Point mutations in a minibinder against a clostridial DUF192 protein

The target is a DUF192 domain-containing protein from Clostridia.

Target sequence: MKVTNLANGKTVAEKVSVAKSFLKRAKGLLFSPPLKENRGLWIEPCNAVHTFFMSYDIDVIFLSENCEVLHIIESMKPWKISKIVPESKAVLELPAGTAKRIPINIGDRFRLLSEDEQTN

Starting binder sequence: SYLLMAMLFQIVLVAGGKDTPVGREARKVSDESDSLSKEEKEERFKNFVDEHGDLILEIAARAYLKDLAENQ

Modelled complex:
């Protein structure tokens, strides 16, 4: 899945994995190597995350049902718990520093290109 | 097994929608984590699981059954 920021037309991530099943949502990035550039993890439904047992920082983007950015945690450290973001329907986890580099701001809207992307 | 409980805790955070007793204890670990060694963090998590494990399992089990009903 590809994610773009409609506020500036820039690509947020080229290849985002999607976690919608119970086990994938529970697992998150736990036991995974650090996210490479242009990669991410989309977790849905989700309105809060933790980084217990992780070994690297991530950027965490909280999104409404309309893919509008509600809250951003830049460089969330291991062993942290986010606040609950009541209106968040999904979370996008990205390499640390991505939100500054694109940039991503609260109120931006994302466009998602479906999982059947052209790689085949 | 405490790694499994960390995975289930992710589900618990979302399933609560609001603050829970188990969420409040975990936030204390989060708030203090910068001043703790890796071993101290793991011990704090183990104690949290020992105190709140039944609640974590109950909430996670309910969420799992709801997920099964929606994905059949």
């Amino acid at each position: 899945m590809k994610v773009t920021n409609l506020a500036n037309g820039k690509t947020v991530a080229e290849k985002v994995s999607v976690a919608k099943s119970f086990l994938k949502r529970a697992k998150g990035l736990l036991f995974s190597p650090p996210l490479k550039e242009n990669r991410g993890l989309w977790i849905e439904p989700c309105n809060a995350v933790h980084t217990f047992f992780m070994s690297y920082d991530i950027d965490v983007i909280f999104l409404s049902e309309n893919c509008e950015v509600l809250h951003i945690i830049e460089s969330m450290k291991p062993w942290k718990i986010s606040k609950i973001v009541p209106e968040s329907k999904a979370v996008l986890e990205l390499p640390a520093g991505t939100a500054k580099r694109i940039p991503i701001n609260i109120g931006d809207r994302f466009r998602l290109l479906s999982e059947d992307e052209q790689t085949n | 097994s405490y790694l499994l409980m960390a995975m289930l805790f992710q589900i618990v955070l979302v399933a609560g929608g609001k603050d829970t007793p188990v969420g409040r204890e975990a936030r204390k670990v989060s708030d203090e984590s910068d001043s703790l060694s890796k071993e101290e963090k793991e011990e704090r998590f183990k104690n949290f699981v020992d105190e709140h494990g039944d609640l974590i399992l109950e909430i996670a089990a309910r969420a799992y059954l709801k997920d099964l009903a929606e994905n059949q």

Every structure and every verdict on binding here comes from computation, not from measurement.

The first mutant, with the starting design as its reference, carries A26G in the binder's second helix, where Ala26 rests against target Phe52. Much weaker binding is computed, and no reliable pose emerges. Glycine removes a methyl group and makes a helix more flexible, and either effect could be responsible.

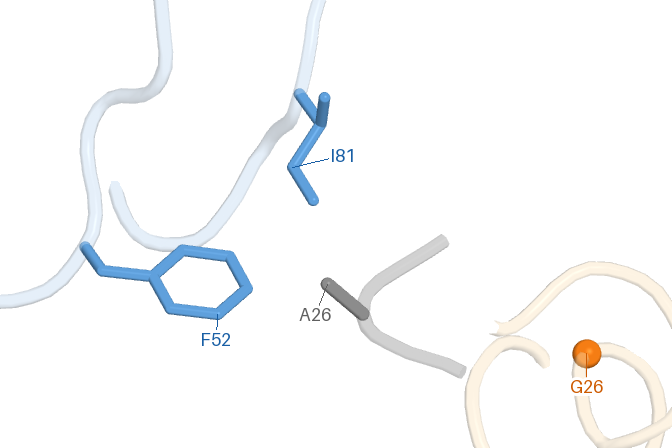
A26G, overlaid on the reference pose near target Phe52 and Ile81, with the old side chain gray, the new one orange and target residues blue. Only one of the repeated predictions is pictured each time, with dashes for its possible hydrogen bonds; the text counts only contacts that most of the models share.

The next mutant pairs M7I with V29F. Binder Met7, in the first helix, touches target Ala26, Lys27 and Phe31, while Val29, in the second, touches target Phe52. Predicted affinity falls sharply. Both positions keep their partners, with Ile7 adding target Leu30 and Phe29 adding target Trp79, but the first helix loses contacts elsewhere. The new shapes may shift that helix, though neither mutation can be singled out.

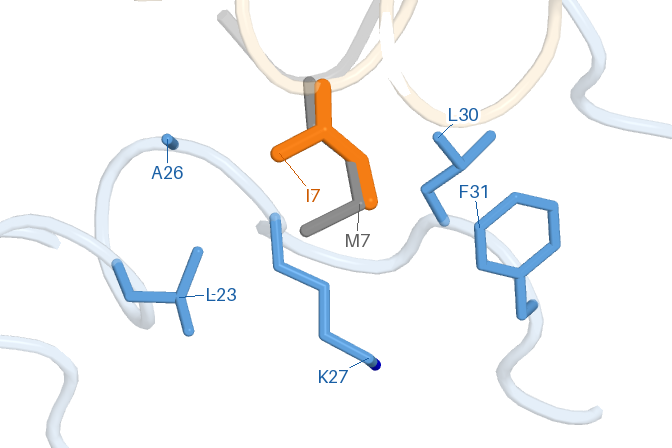
M7I beside target Leu23, Ala26, Lys27, Leu30 and Phe31.

Y2E and V29Y replace binder Tyr2, which lies on target Phe53 at the start of the first helix, and Val29, the neighbor of target Phe52. Together they appear to disfavor binding in the model. Glu2 still reaches Phe53, but Tyr29 has no stable partner. Both mutants with a ring at position 29 fare poorly, which hints at limited room, although each carries a second mutation.

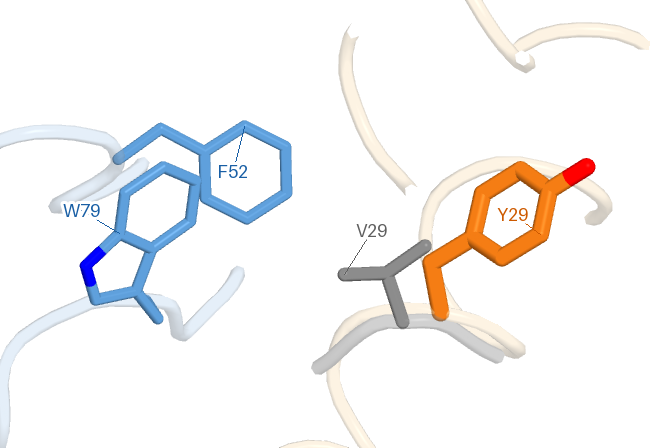
V29Y near target Phe52 and Trp79.

S33D and D34E alter the end of the second helix and the following loop. Binder Ser33 hydrogen-bonds to target Lys80 and the backbone of Trp79, and binder Asp34 forms a salt bridge with Lys80. The modelled grip on the target loosens. Glu34 preserves the bridge, whereas Asp33 holds none of the serine's contacts. A carboxylate cannot donate hydrogen bonds as a hydroxyl does, a plausible cause that this double mutant cannot establish.

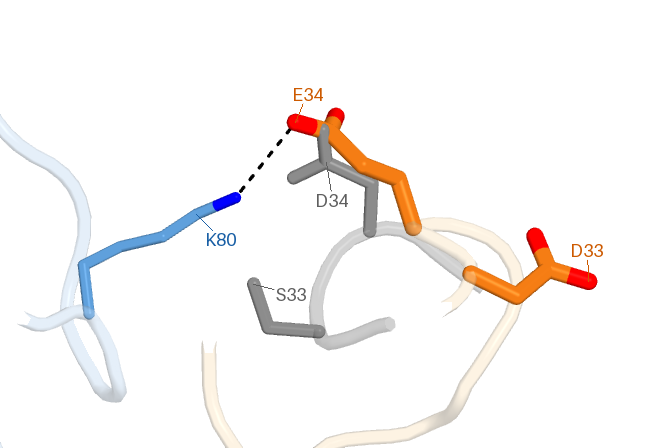
S33D and D34E near target Lys80, with the reference overlaid on the mutant's pose.

D67Y replaces an aspartate in the third helix that forms a salt bridge with target Arg25. Computed binding is essentially unaltered, and the mutation is not adopted here. Tyr67 lies against target Ser21 and Phe22 instead, so the new packing may roughly repay the lost charge pair.

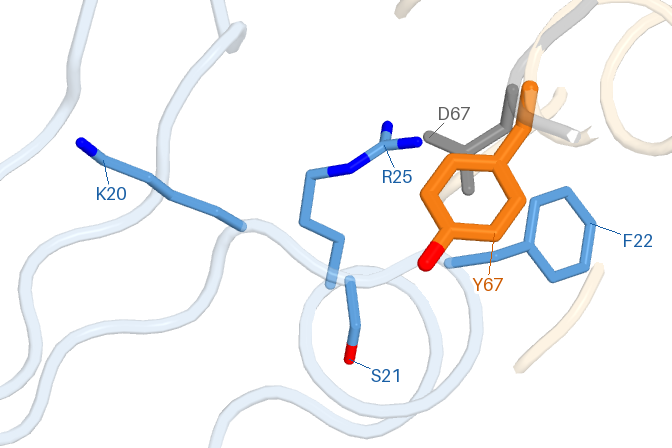
D67Y among target Lys20, Ser21, Phe22 and Arg25.

I11V shortens a first-helix residue that touches target Phe22, Arg25 and Ala26. Predicted affinity goes down. Val11 no longer reaches Arg25, and binder Leu8 and Leu13 each lose a partner too. The extra carbon of isoleucine probably helps seat this helix against the target's own.

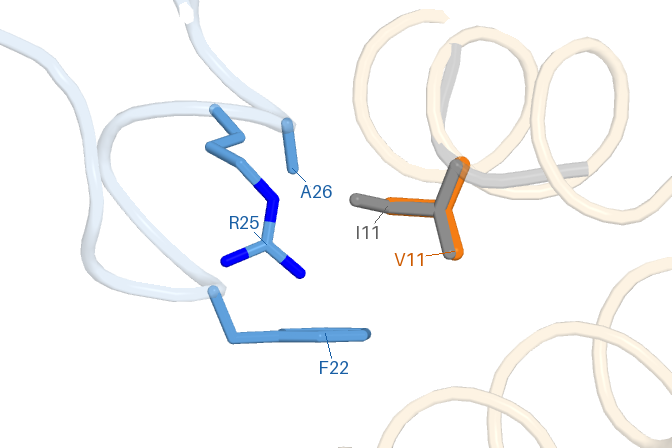
I11V facing target Phe22, Arg25 and Ala26.

Q10N shortens the adjacent binder residue, Gln10, which lies against target Ala26 and His50 and hydrogen-bonds to the backbone of target Ala48 and His50. On its own, the mutation is predicted to disfavor binding strongly. The binder cannot be placed with confidence. Asparagine retains the amide, so the likely problem is reach, since backbone partners can do little to meet a shorter side chain.

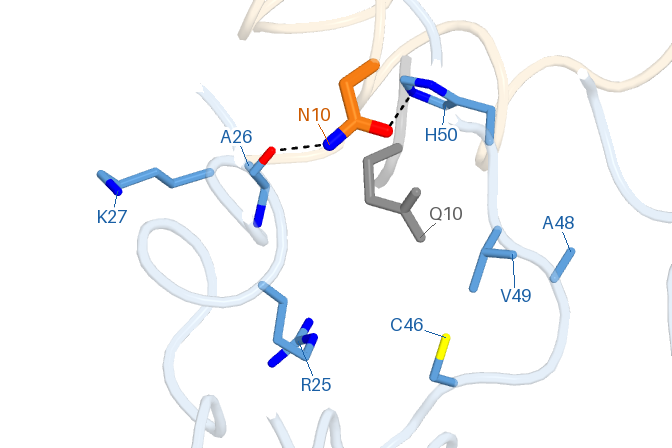
Q10N with target residues including Ala26, Ala48, Val49 and His50.

K18E reverses a charge in the loop after the first helix, where Lys18 only grazes target Ile84. The modelled grip neither tightens nor loosens appreciably, and the reference stands. Glu18 settles against Ile84, but the sign of the charge seems to matter little here.

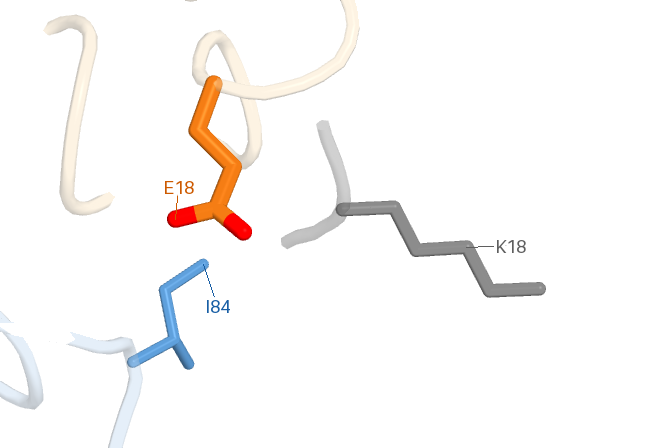
K18E near target Ile84, with the reference overlaid on the mutant's pose.

K18Y puts an aromatic ring in place of the same lysine at the edge of target Ile84. Tighter binding is computed, and this mutant becomes the reference. Tyr18 lies against both Lys83 and Ile84 of the target. Its broad ring probably covers nonpolar surface more effectively than either lysine or glutamate.

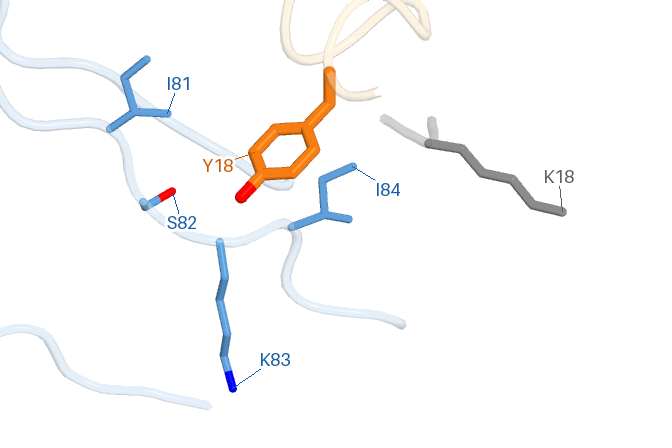
K18Y beside target Ile81, Ser82, Lys83 and Ile84, with the earlier binder overlaid on the mutant's pose.

L13Y enlarges a first-helix leucine that sits among target Val49, His50 and Ile81. Predicted affinity drops steeply, and no dependable pose is found. A site with neighbors on several sides may lack room for a rigid ring or a partner for its hydroxyl.

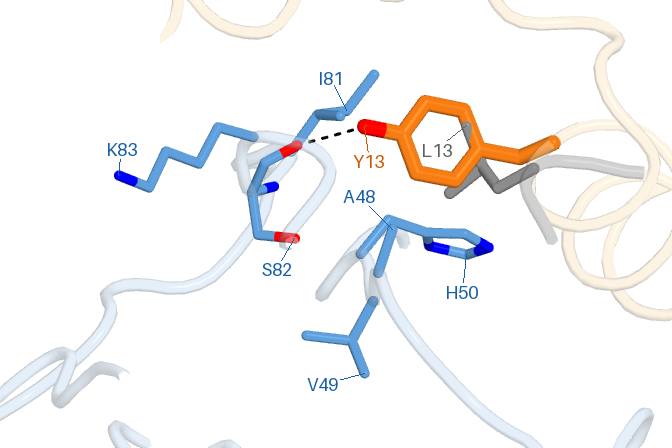
L13Y among target residues including Val49, His50 and Ile81.

F9W, one turn earlier in the helix, enlarges a ring that touches target His50 and Ile81. Taken alone, it appears in the model to disfavor binding strongly. Trp9 keeps the same partners, so the contacts do not explain the loss. The larger indole may simply fit less comfortably.

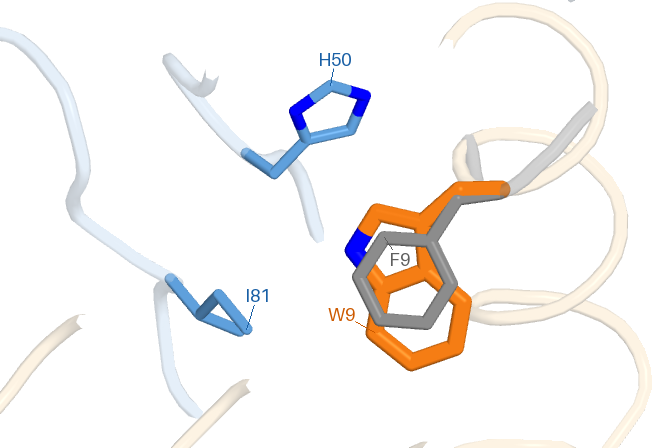
F9W against target His50 and Ile81.

F45H changes a third-helix phenylalanine that meets an aromatic cluster on the target, made of Phe52, Phe53 and Trp79. The predicted grip loosens. Of these, His45 retains only Phe53, suggesting that a smaller, more polar ring cannot span the cluster.

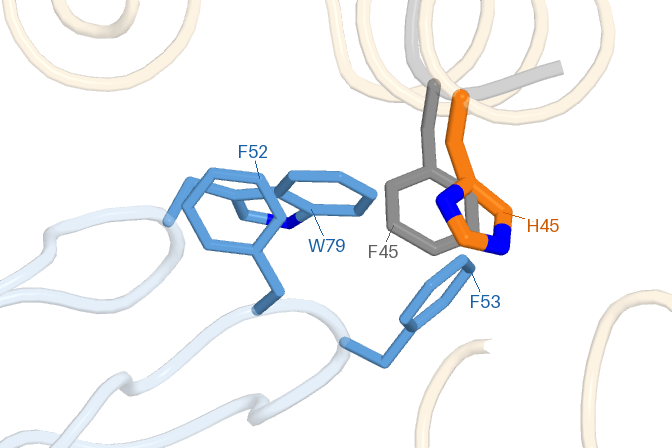
F45H beside target Phe52, Phe53 and Trp79.

F45M offers the same target rings a flexible, nonpolar chain in place of phenylalanine. Computed binding is much weaker. Met45 touches target Phe52 and Phe53 but misses Trp79, and contacts along the first helix rearrange. Together with the histidine mutant, this suggests that the site needs both hydrophobicity and a flat aromatic face.

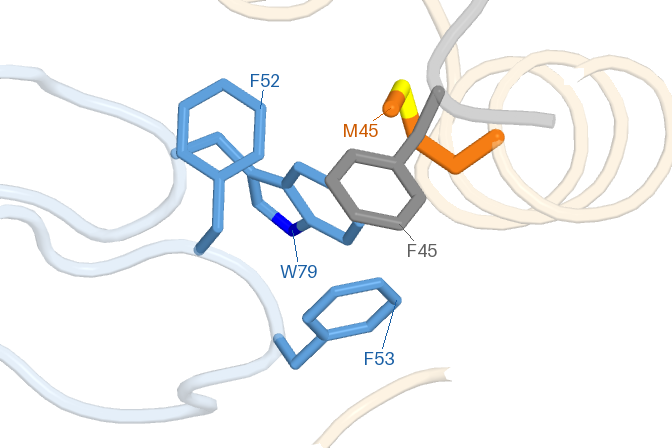
F45M beside target Phe52, Phe53 and Trp79.

Q10E returns to the binder glutamine that bonds to the backbone of target Ala48 and His50, this time preserving its length. Predicted affinity is far down, and the pose is uncertain. Glutamate lacks the amide's hydrogen-bond donor and would bring a charge into the interface. The position therefore seems to require the chemistry of glutamine as well as its reach.

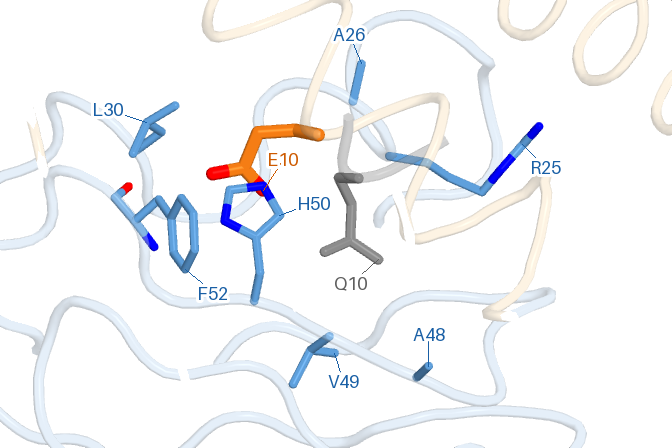
Q10E, overlaid on the reference pose, with target residues including Ala26, Ala48 and His50.

M7L replaces the first-helix methionine that contacts target Ala26, Lys27 and Phe31. By itself, it is predicted to disfavor binding. Leu7 gains target Leu30 but loses target Ala26. An unbranched chain may follow this surface better, a reading consistent with the double mutant that contains M7I.

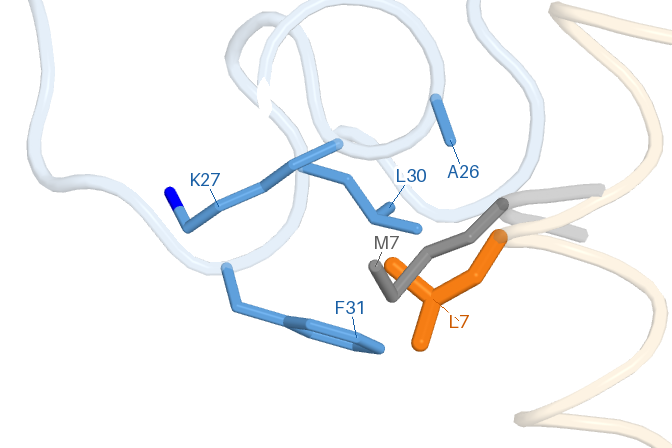
M7L beside target Ala26, Lys27, Leu30 and Phe31.

K41R and D67Y come together in the third helix, where Lys41 lies on target Trp79 and Asp67 pairs with target Arg25. The modelled grip tightens, and both mutations join K18Y in the reference. Arg41 stays on Trp79, Tyr67 again meets target Ser21 and Phe22, and binder Phe9 gains target Phe52. The flat guanidinium group may suit the indole ring. However, although D67Y alone is about neutral in the starting design, K41R is not tested separately, so the gain belongs to the pair.

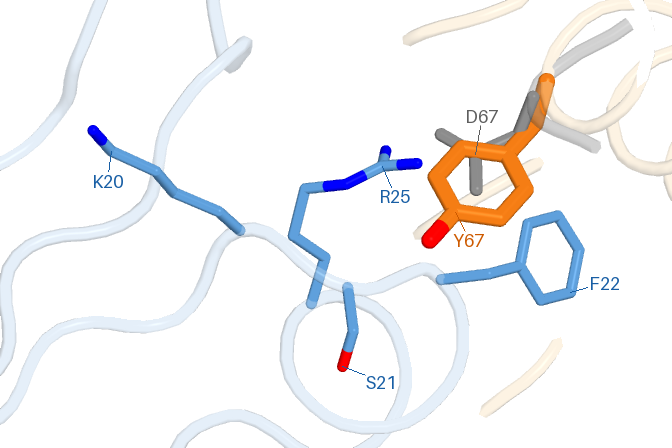
D67Y in the double mutant, with target Lys20, Ser21, Phe22 and Arg25.

G23V adds a side chain in the second helix, at a glycine with no lasting contact to the target. Tighter binding is computed, and the mutation enters the reference. Val23 has no stable target partner either, but binder Arg27 now hydrogen-bonds to the backbone of target Ile81 and Ser82. Binder Val14 moves from target Cys46 to Ala48, and binder Tyr18 leaves target Lys83 and Ile84. The effect is presumably indirect, perhaps through a stiffer or differently packed helix.

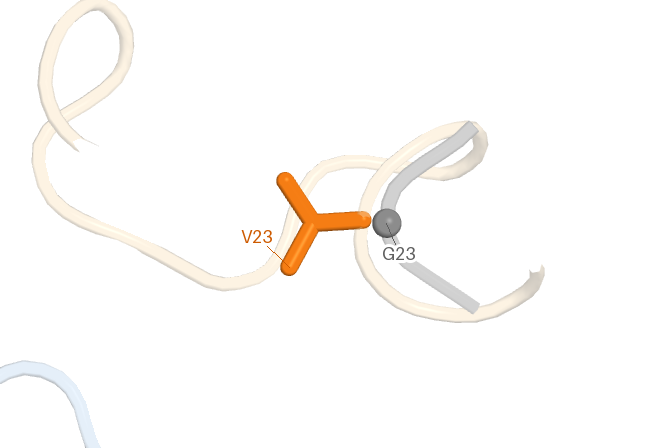
G23V, with no target residue near enough to be drawn.

F45M and Y64D remove two rings from the third helix: Phe45, on the target's aromatic cluster, and Tyr64, on target Phe22. Predicted affinity falls sharply. Met45 here touches the whole cluster and Asp64 still meets Phe22, so keeping the same partners does not ensure an equally good fit. F45M alone is very costly in an earlier reference and may suffice to explain the result, leaving the role of Y64D unresolved.

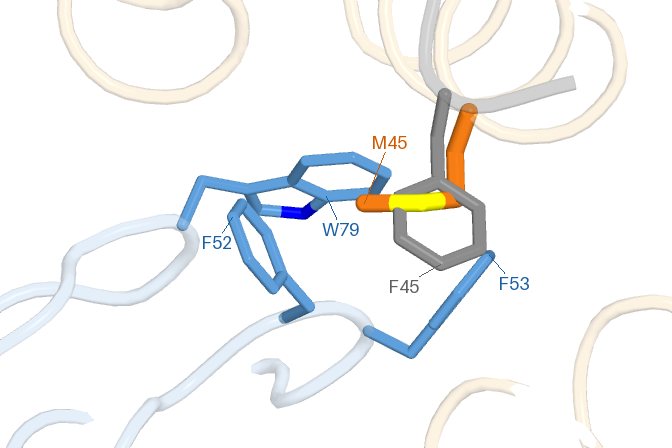
F45M in the double mutant, with target Phe52, Phe53 and Trp79.

E42M removes a charge from the third helix, where Glu42 now lies against target Phe53 and Trp79. On its own, it appears in the model to disfavor binding strongly. Met42 keeps only Trp79, and the hydrogen bonds from binder Arg27 and Ser30 to the target backbone rearrange. The glutamate may help hold the local geometry, but the contacts do not readily explain so large a loss.

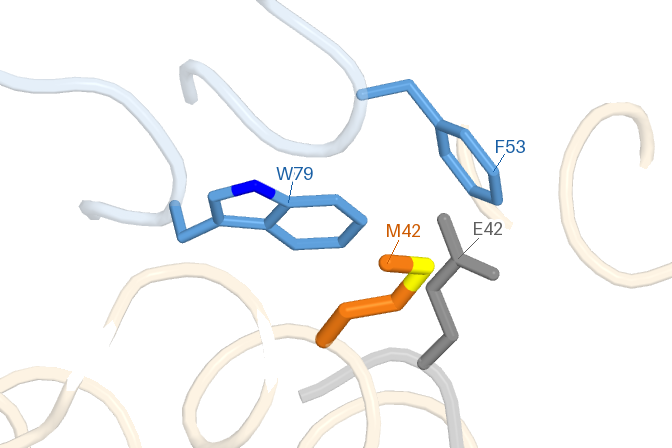
E42M near target Phe53 and Trp79.

The best design overall carries K18Y, G23V, K41R and D67Y. Its predicted binding is far better than that of the starting design, and its interface is modelled with confidence.

Final binder sequence: SYLLMAMLFQIVLVAGGYDTPVVREARKVSDESDSLSKEEREERFKNFVDEHGDLILEIAARAYLKYLAENQ

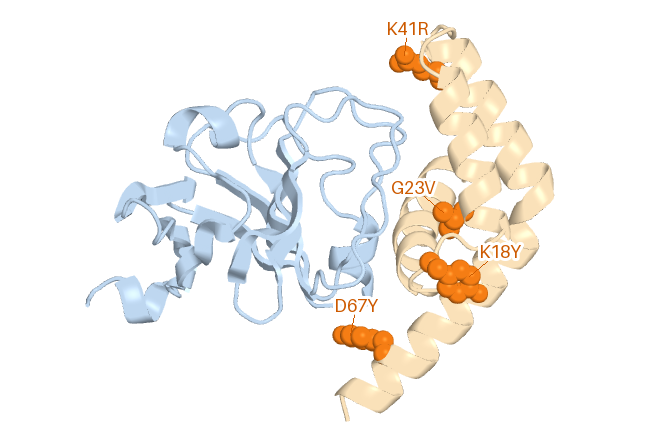
The whole final complex, with the target pale blue, the binder pale orange and the side chains that differ from the start as orange spheres.

Against this target, the predictions favor a binder whose first helix fits closely. They call for glutamine at position 10 to bond with the backbone of target Ala48 and His50, surrounded by nonpolar side chains of particular shapes. Binder Met7 and Ile11 meet the target helix around Ala26, and binder Phe9 and Leu13 meet target His50 and Ile81. The target's cluster of Phe52, Phe53 and Trp79 is best served by phenylalanine at binder position 45, with Ala26 and Glu42 retained on the binder. Double mutants give more tentative support to a compact valine at 29 and a hydrogen-bonding serine at 33.

The predicted gains lie around this core: tyrosine at 18, although its target contacts do not persist in the final model, valine in place of glycine at 23, and arginine at 41 together with tyrosine at 67. The predictions argue against shortening or charging binder Gln10, enlarging positions 9 or 13, branching position 7, trimming positions 11 or 26, putting methionine at 42, and giving up the phenyl ring at 45. Within the core, even substitutions that look conservative are expected to weaken binding.